The surface covered by this nanobody lay on a SIR2-like domain-containing protein from Bacilli. It was built from helices, with strands and loops alongside, and mixed nonpolar side chains with polar and charged ones. All structures and outcomes described here were computed, and none was measured in an experiment.

Target sequence: MNDTNDIERAKAWIEHADAILITASNGLSISEGYHIFANNNDFKEKFKLFNEQLGIQNIVQGLFYNYPSEGMRILFFQTLIKYMITDYSGSSVFYNLKKIIGTKDYFILTSNGDTHFQINKFDKDKIFEIEGNFYNGLYRDFKSIENQQLLFKQFLETYRNKKLVILELGIGKRNTLIKAPIMDLVYNEAVYRYITFNLPQEIYINKNIENQSIAIEGEINKTLKELLK

Starting nanobody: QVQLVESGGGLVQAGGSLRLSCAASGRTFNLLAMGWFRQAPGKERESVAAIYLKLGITHYADSVKGRFTISRDNSKNTVYLQMNSLKPEDTAVYYCAAGDISDGYPNREYDYWGQGTQVTVSS

The predicted pose of the binder on its target:
């Protein structure tokens, strides 16, 4: 259960922030009902061909599979895009996130490839998809990542020595691609603040940034609503 | 295993510039970060600059901020250290280091080290 003092402290940090950096990984997808590591009913129904013909047991395996033909690879990405992008209609987690950000400048750092930030009307020039998105995979064209990284680096330079608040959404404690460098960034900027949103078993805050950090435990939809109250 | 090969060291006049290169080879797919360290005679080895390879986040020692720039070729596991406005106190052996994706947070421990390249700045 979250301490009322921690919620009020988090609200204060966000209110006084000069900018917000959002970081996101698989836990955000789960909050929307997408379980890309699971061999669940959605996977069994919608990706049946790939399970039966290739032994693929979840979406992540399909993303990194060495397909026997280009046609099969294209079909997988088209199936994935239909499931997670074409048939997706948005979710309240992004509405609540926008309300929390308000009029502040922001940037988004995500390992998710589903383009849900873009679909929910976040500015495409403020998103760094560090491993690309499903269209990059479909078209085998990852050039957009270099420009996204450049824009991210410019954002960080703009807010050097400013009150930057990191909102970390569903990044597990073992994630070294986003979590480690961001915690190191927070350590090196004493005015930065780090707020992590995850299930209790996935919360991790390095000891050296404990006094710059708040953990908010629970399902992301619920905990973002707590901040809006 | 990862092998690191530095190049670009040498002798330069104060106020001059040098560009160091570090090429990583071997099993490099899990590298998280690369960086430069230096050790002057009689001194402890110190961090100079570091870069997280995916995000491009960089860090610099205060003594080199504004003068040195670490960068990476995105198509290769090669990092560069552009050293401008060099001073005699920058004289040292410069080492490239790299760390892979492993346990620990934040992980600044470097698993692999180059042999070093001498940089000498004359007054």
């Amino acid at each position: 259960m979250n301490d009322t003092n921690d919620i009020e402290r988090a609200k204060a940090w966000i209110e006084h922030a000069d900018a917000i950096l959002i970081t996101a990984s698989n836990g955000l997808s789960i909050s929307e009902g997408y379980h890309i590591f699971a061999n669940n009913n959605d996977f069994k129904e919608k990706f049946k061909l790939f399970n039966e013909q290739l032994g693929i047991q979840n979406i992540v395996q399909g993303l990194f599979y060495n397909y026997p033909s280009e046609g099969m690879r294209i079909l997988f990405f088209q199936t994935l895009i239909k499931y997670m992008i074409t048939d997706y209609s948005g979710s309240s987690v992004f509405y609540n996130l926008k309300k929390i950000i308000g009029t502040k400048d922001y940037f988004i750092l995500t390992s998710n490839g589903d383009t849900h930030f873009q679909i929910n009307k976040f500015d495409k020039d403020k998103i760094f998809e560090i491993e690309g998105n499903f269209y990059n995979g479909l078209y085998r064209d990852f050039k957009s990542i270099e420009n996204q990284q450049l824009l991210f680096k410019q954002f960080l330079e703009t807010y050097r020595n400013k009150k930057l608040v990191i909102l970390e959404l569903g990044i597990g404690k073992r994630n070294t691609l986003i979590k480690a460098p961001i915690m190191d960034l927070v350590y090196n900027e004493a005015v930065y603040r780090y707020i992590t949103f995850n299930l209790p078993q996935e919360i991790y805050i390095n000891k050296n940034i404990e006094n710059q950090s708040i953990a908010i435990e629970g399902e992301i939809n619920k905990t973002l609503k707590e901040l809006l109250k | 295993q990862v092998q690191l090969v530095e190049s670009g060291g040498g002798l330069v006049q104060a106020g001059g510039s040098l560009r160091l290169s570090c090429a990583a080879s071997g099993r490099t797919f899990n590298l998280l970060a690369m960086g430069w360290f230096r050790q002057a005679p009689g001194k402890e080895r110190e961090s100079v600059a570091a870069i997280y390879l995916k995000l491009g986040i960089t860090h610099y020692a205060d003594s080199v901020k504004g003068r040195f720039t670490i960068s990476r070729d995105n198509s290769k596991n090669t990092v560069y250290l552009q050293m401008n406005s060099l001073k005699p106190e920058d004289t040292a052996v410069y080492y490239c280091a790299a760390g892979d994706i492993s346990d620990g947070y934040p992980n600044r421990e470097y698993d692999y080290w180059g042999q070093g390249t001498q940089v000498t700045v004359s007054s």

Numbering runs sequentially along each chain and follows no antibody scheme. At the start, the binder's CDR2 supplied most of the interface. Its Y52 and H59 hydrogen-bonded to target D184, its K54 lay against target L177, and its L55 and I57 covered a nonpolar patch around target P181. From CDR3, Y105 rested on target K179, M183 and Y204, and R108 formed a salt bridge with target D184. Each step changed the binder, starting from the best design so far, called the template.

## Step 1: H59L

With H59L in CDR2, predicted affinity rose. Histidine had hydrogen-bonded to target D184 and touched N188, whereas leucine gave up that bond and lay along target D184, L185 and N188. The pose shifted, and binder framework residues Y60 and K65 gained hydrogen bonds to N188. Binder K54 also reached target I130, while contacts with target I182, L156 and Y204 were lost. Leucine probably let the binder settle more favorably against this helix, and the variant became the template.

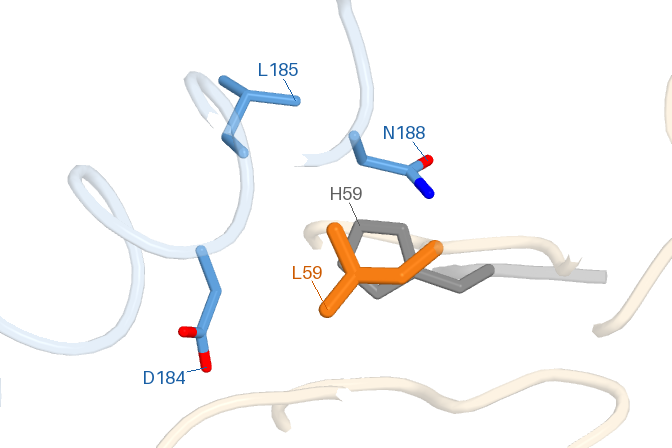
H59L beside target D184, L185 and N188, with the old side chain in gray, the new one in orange and target residues in blue. Each close-up shows one of several predicted models, with close polar atoms joined by dashes; only those that persist from model to model count as bonds in the text.

## Step 2: Y105R

Y105R in CDR3 left predicted affinity about the same. In the template, Y105 leaned on target D184 and made a backbone hydrogen bond to it. Arginine found no lasting partner, and the binder also lost the R108 salt bridge and the contact of its P106 with target Y187. These interactions apparently added little on balance. The template kept its tyrosine.

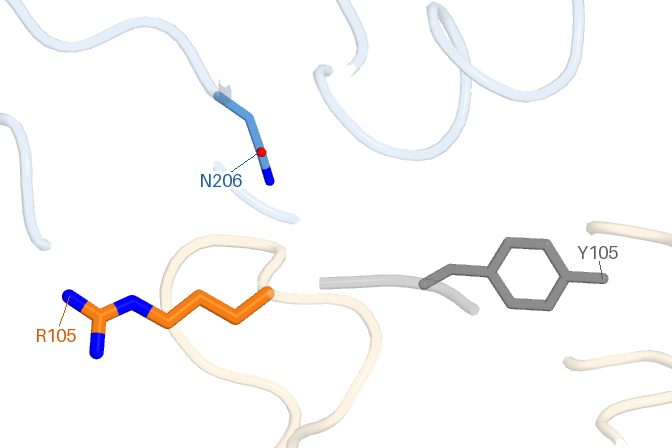
Y105R near target N206, with the old binder laid onto the new pose.

## Step 3: Y52L and K54Y

The CDR2 pair Y52L and K54Y came out far behind in the prediction. Leucine at 52 still touched target P181 but lost both the packing and the hydrogen bond with D184. Tyrosine at 54 preserved the lysine's contacts with target I130, L177 and Q149 and added a hydrogen bond to the I130 backbone. The loss at D184 looked like the likelier cause, though this step could not separate the changes. Neither was kept.

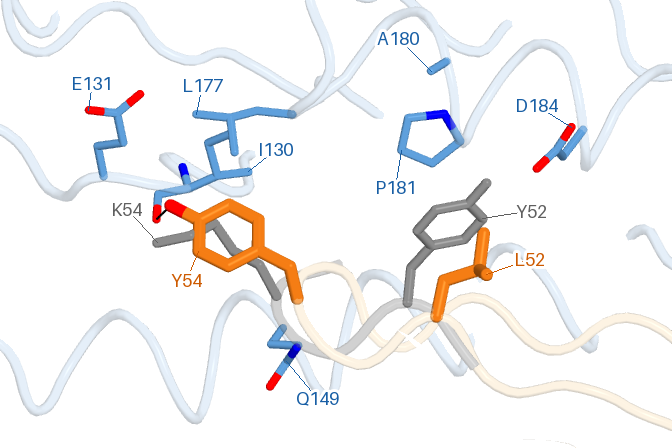
Y52L and K54Y among target residues including I130, Q149, L177, P181 and D184.

## Step 4: L55H

The modelled interaction got weaker with L55H, and the template stood. Leucine had sat against target L109, I130 and P181. Histidine lost L109, reached F128 and F152, and hydrogen-bonded to the backbone of target L177. All of these target side chains are nonpolar, so the new bond may not have repaid the cost of taking a polar ring out of water.

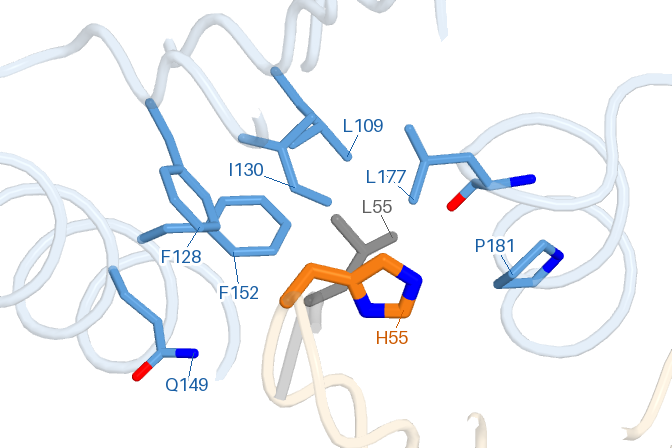
L55H with target residues including L109, F128, I130, F152, L177 and P181.

## Step 5: L55Y

L55Y was predicted to destabilize the complex greatly and was dropped. Like histidine, tyrosine held on to target I130 and P181 and bonded to the L177 backbone, but lost L109. Binder I57 also came off target P181. A large ring with a polar tip plausibly fitted this patch poorly and disturbed the packing next to it.

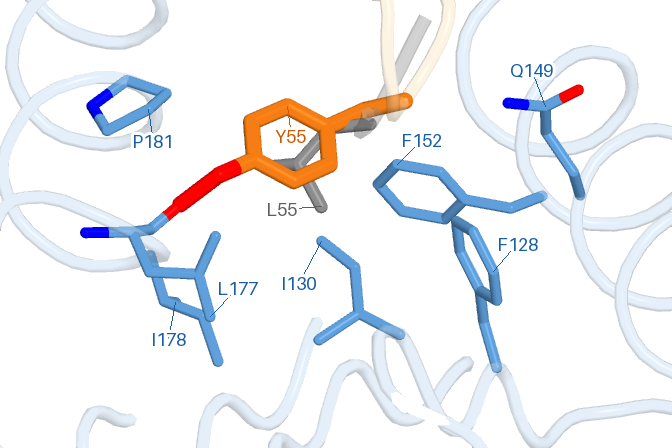
L55Y with nearby target residues, including I130, L177 and P181.

## Step 6: T58V

T58V finished about level with the template in the prediction and was not adopted. Threonine and valine at this CDR2 position both only grazed target N188. Exchanging a hydroxyl for a methyl preserves the shape of the side chain, and with so little contact the polarity presumably mattered little.

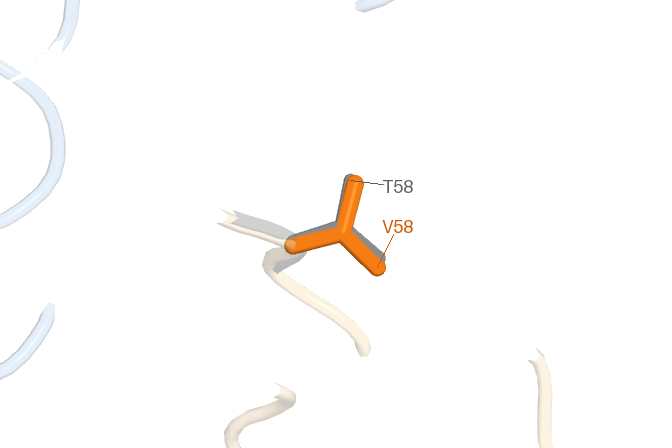
T58V, with no target residue close enough to be drawn.

## Step 7: L55Y and Y105H

Combining L55Y with Y105H made predicted affinity fall, so the template stayed. Tyrosine at 55 again bonded to the backbone of target L177, this time while retaining L109, so losing L109 could not be the whole explanation for its showing in step 5. Histidine at 105 left target D184 and made no stable contact. The binder also lost the R108 salt bridge, along with the contacts of K54 with target I130 and P106 with target Y187. The result was consistent with a cost from L55Y, though the contacts did not explain why the drop was smaller than before.

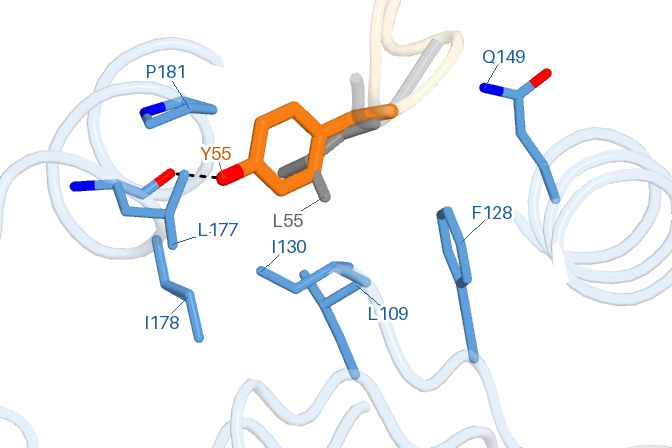
The L55Y change of this pair, with target residues including L109, I130, L177 and P181.

## Step 8: Y105S

The modelled interaction was essentially unchanged by Y105S, which was not carried forward. Serine merely brushed target D184 and N206, in place of the tyrosine's packing and backbone hydrogen bond at D184. Together with the arginine result, this suggested that the tyrosine was dispensable.

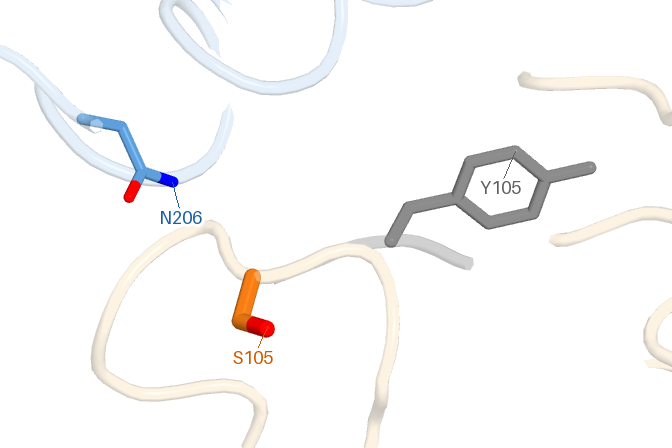
Y105S near target N206, with the old binder superposed on the new pose.

## Step 9: K54R and L55H

K54R with L55H was inferior by the score and was discarded. Arginine kept the lysine's contacts and added a hydrogen bond to the backbone of target I130. Histidine again traded target L109 for F152 and a bond to the L177 backbone, while binder Y105 and P106 came away from target D184 and Y187. Since L55H had been unfavorable alone, it could account for the result without any harm from arginine.

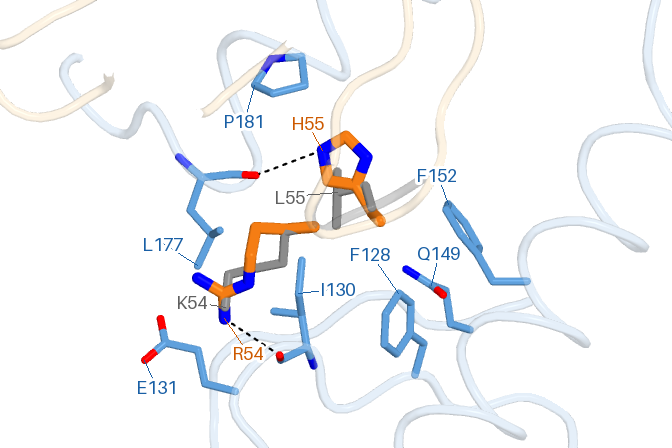
K54R and L55H with target residues including I130, E131, F152, L177 and P181.

## Step 10: L32T and L59Y

Predicted affinity fell steeply with L32T in CDR1 and L59Y in CDR2. Threonine lost the light touch that L32 had on target T176 and L177. Tyrosine at 59 lay on target D184 and Y187, leaving L185 and N188, and the pose moved. Binder T58 took over from Y60 in bonding to N188, and binder L55 gained target F128 and F152 as I57 lost F152. The bulky ring may have unseated the arrangement reached in step 1, but a cost from L32T could not be excluded. Both changes were left behind.

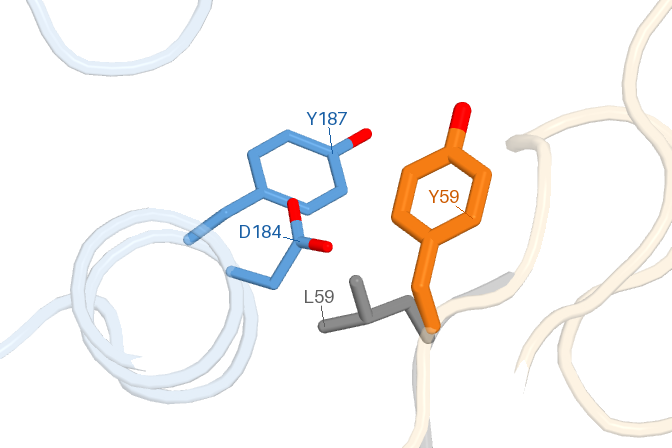
L59Y beside target D184 and Y187, with the old binder laid onto the new pose.

## Step 11: L55I and Y105W

L55I together with Y105W came out ahead in the prediction and gave the new template. Isoleucine kept the leucine's contacts with target L109, I130 and P181, and nearby binder I57 gained target I182. Tryptophan preserved both interactions with target D184 and extended onto Y187. The gain could have come from a better aliphatic fit at 55, from the broader ring at 105, or from both, as neither change was tested alone.

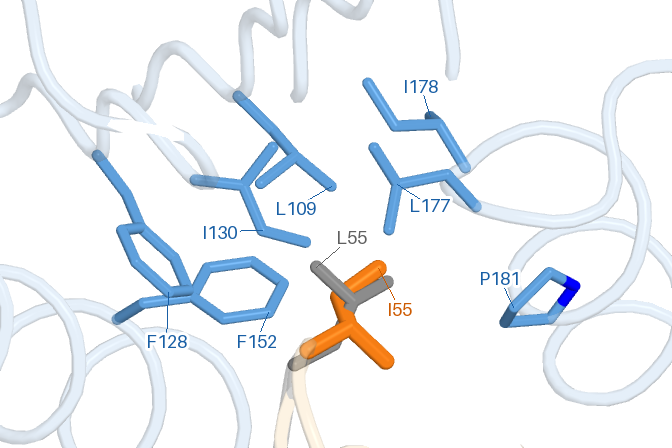
The L55I change of this pair, with target residues including L109, I130 and P181.

## Step 12: G104D

G104D in CDR3 made no clear difference to predicted affinity, and glycine stayed. It had scarcely met target D184. Aspartate gained a hydrogen bond to target N206 but put its negative charge close to that of D184, so the two effects may have cancelled.

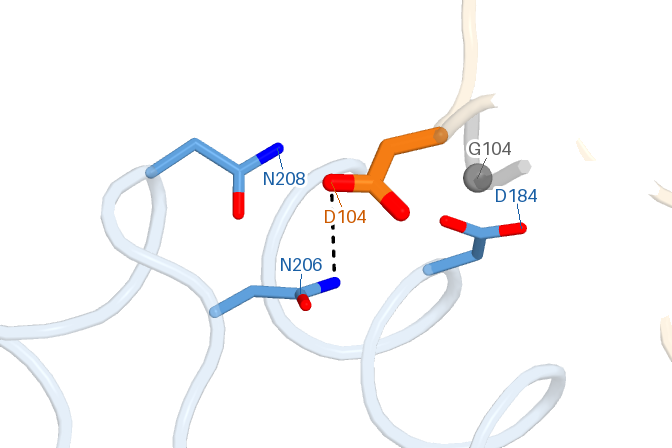
G104D with target D184, N206 and N208.

## Step 13: L59H

L59H, a return to the starting residue, weakened the modelled interaction, so leucine remained. Histidine touched target D184 and N188 just as leucine had, but binder Y60 and K65 lost their hydrogen bonds to N188. In the nonpolar patch, binder I55 picked up target F152 and I182 as I57 let go of I182. This mirrored step 1 and supported the idea that leucine helped indirectly, by letting the framework reach N188.

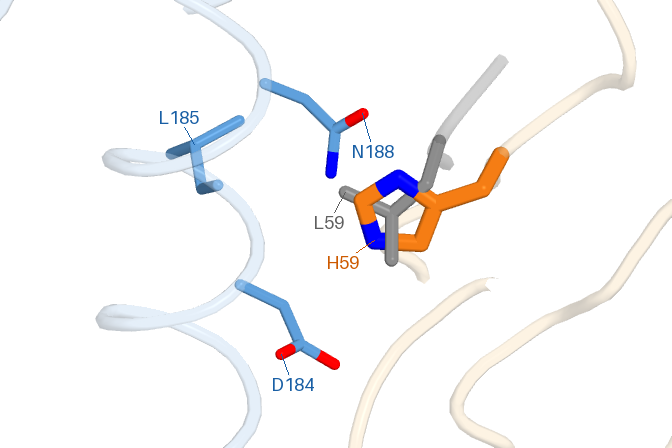
L59H beside target D184, L185 and N188.

## Step 14: Y52R and L59S

Y52R with L59S was far inferior by the score and was rejected. In the template, Y52 covered target P181 and hydrogen-bonded to D184, while L59 lay on D184 and N188. The variant could not be placed reliably on the target, so its contacts were unknown. Replacing both side chains on this helix at once may have removed too much support.

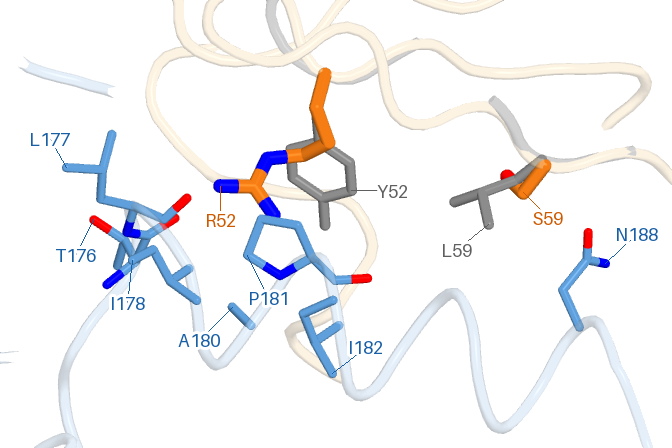
Y52R and L59S laid onto the earlier design's pose, with target residues including L177, P181 and N188.

## Step 15: I55F and I57W

I55F plus I57W was predicted to destabilize the complex severely, and the template was retained. Between them, the isoleucines had covered target L109, I130, F152, P181, I182 and L185. No trustworthy binding geometry emerged for the variant. Both replacements are hydrophobic, so excess bulk was a reasonable guess at the cause, although it could not be assigned to either position.

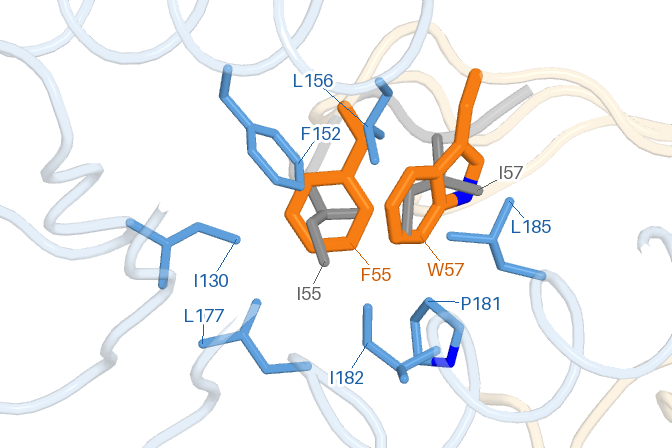
I55F and I57W with target residues including I130, F152, P181, I182 and L185.

## Step 16: Y52L

With Y52L alone, predicted affinity fell sharply, and tyrosine was kept. Leucine still touched target P181 but lost the packing and hydrogen bond at D184, while target I182 passed from binder I57 to I55. This change was therefore enough to produce a loss like that of step 3. Tyrosine probably suited the site because its ring could lie on the proline while its hydroxyl reached the carboxylate.

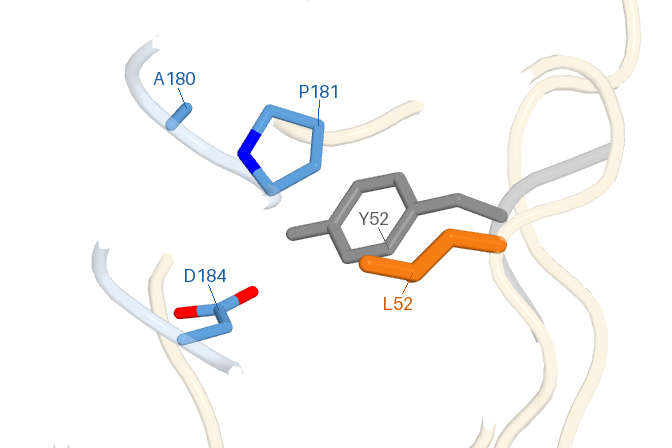
Y52L with target A180, P181 and D184.

## The final design and the target's preferences

The best design was the template from step 11, carrying L55I, H59L and Y105W. It came out far ahead of the starting nanobody in the prediction, and its interface was modelled with confidence.

Final sequence: QVQLVESGGGLVQAGGSLRLSCAASGRTFNLLAMGWFRQAPGKERESVAAIYLKIGITLYADSVKGRFTISRDNSKNTVYLQMNSLKPEDTAVYYCAAGDISDGWPNREYDYWGQGTQVTVSS

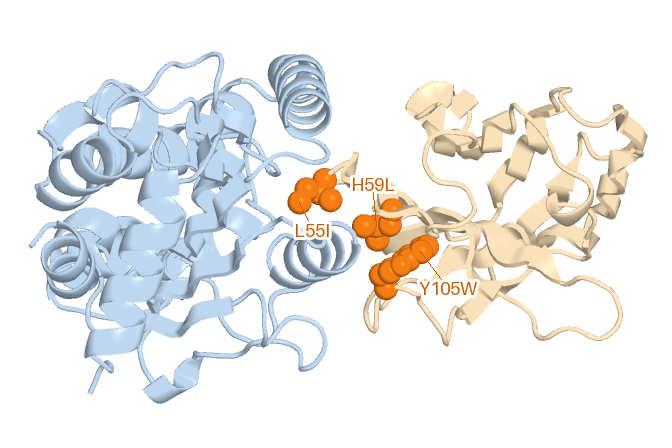
The whole final complex, with the target in pale blue, the binder in pale orange and the side chains that differ from the start as orange spheres.

The predictions favored an interface carried by CDR2. Binder position 52 did best with tyrosine, spanning target P181 and D184. Positions 55 and 57 suited aliphatic side chains on the nonpolar patch, with leucine or isoleucine at 55 and isoleucine at 57, though 57 was never changed alone. At 59, leucine was preferred to histidine and came with hydrogen bonds from binder Y60 and K65 to target N188. Binder K54 formed a salt bridge with target E131 in the final model, but its value was not isolated.

Positions 58, 104 and 105 were more tolerant, with tryptophan at 105 a possible benefit against target Y187. The predictions argued against replacing Y52, putting polar rings at 55, or enlarging 55 and 57 together, and an extra hydrogen bond from position 55 did not make up for losing its aliphatic side chain.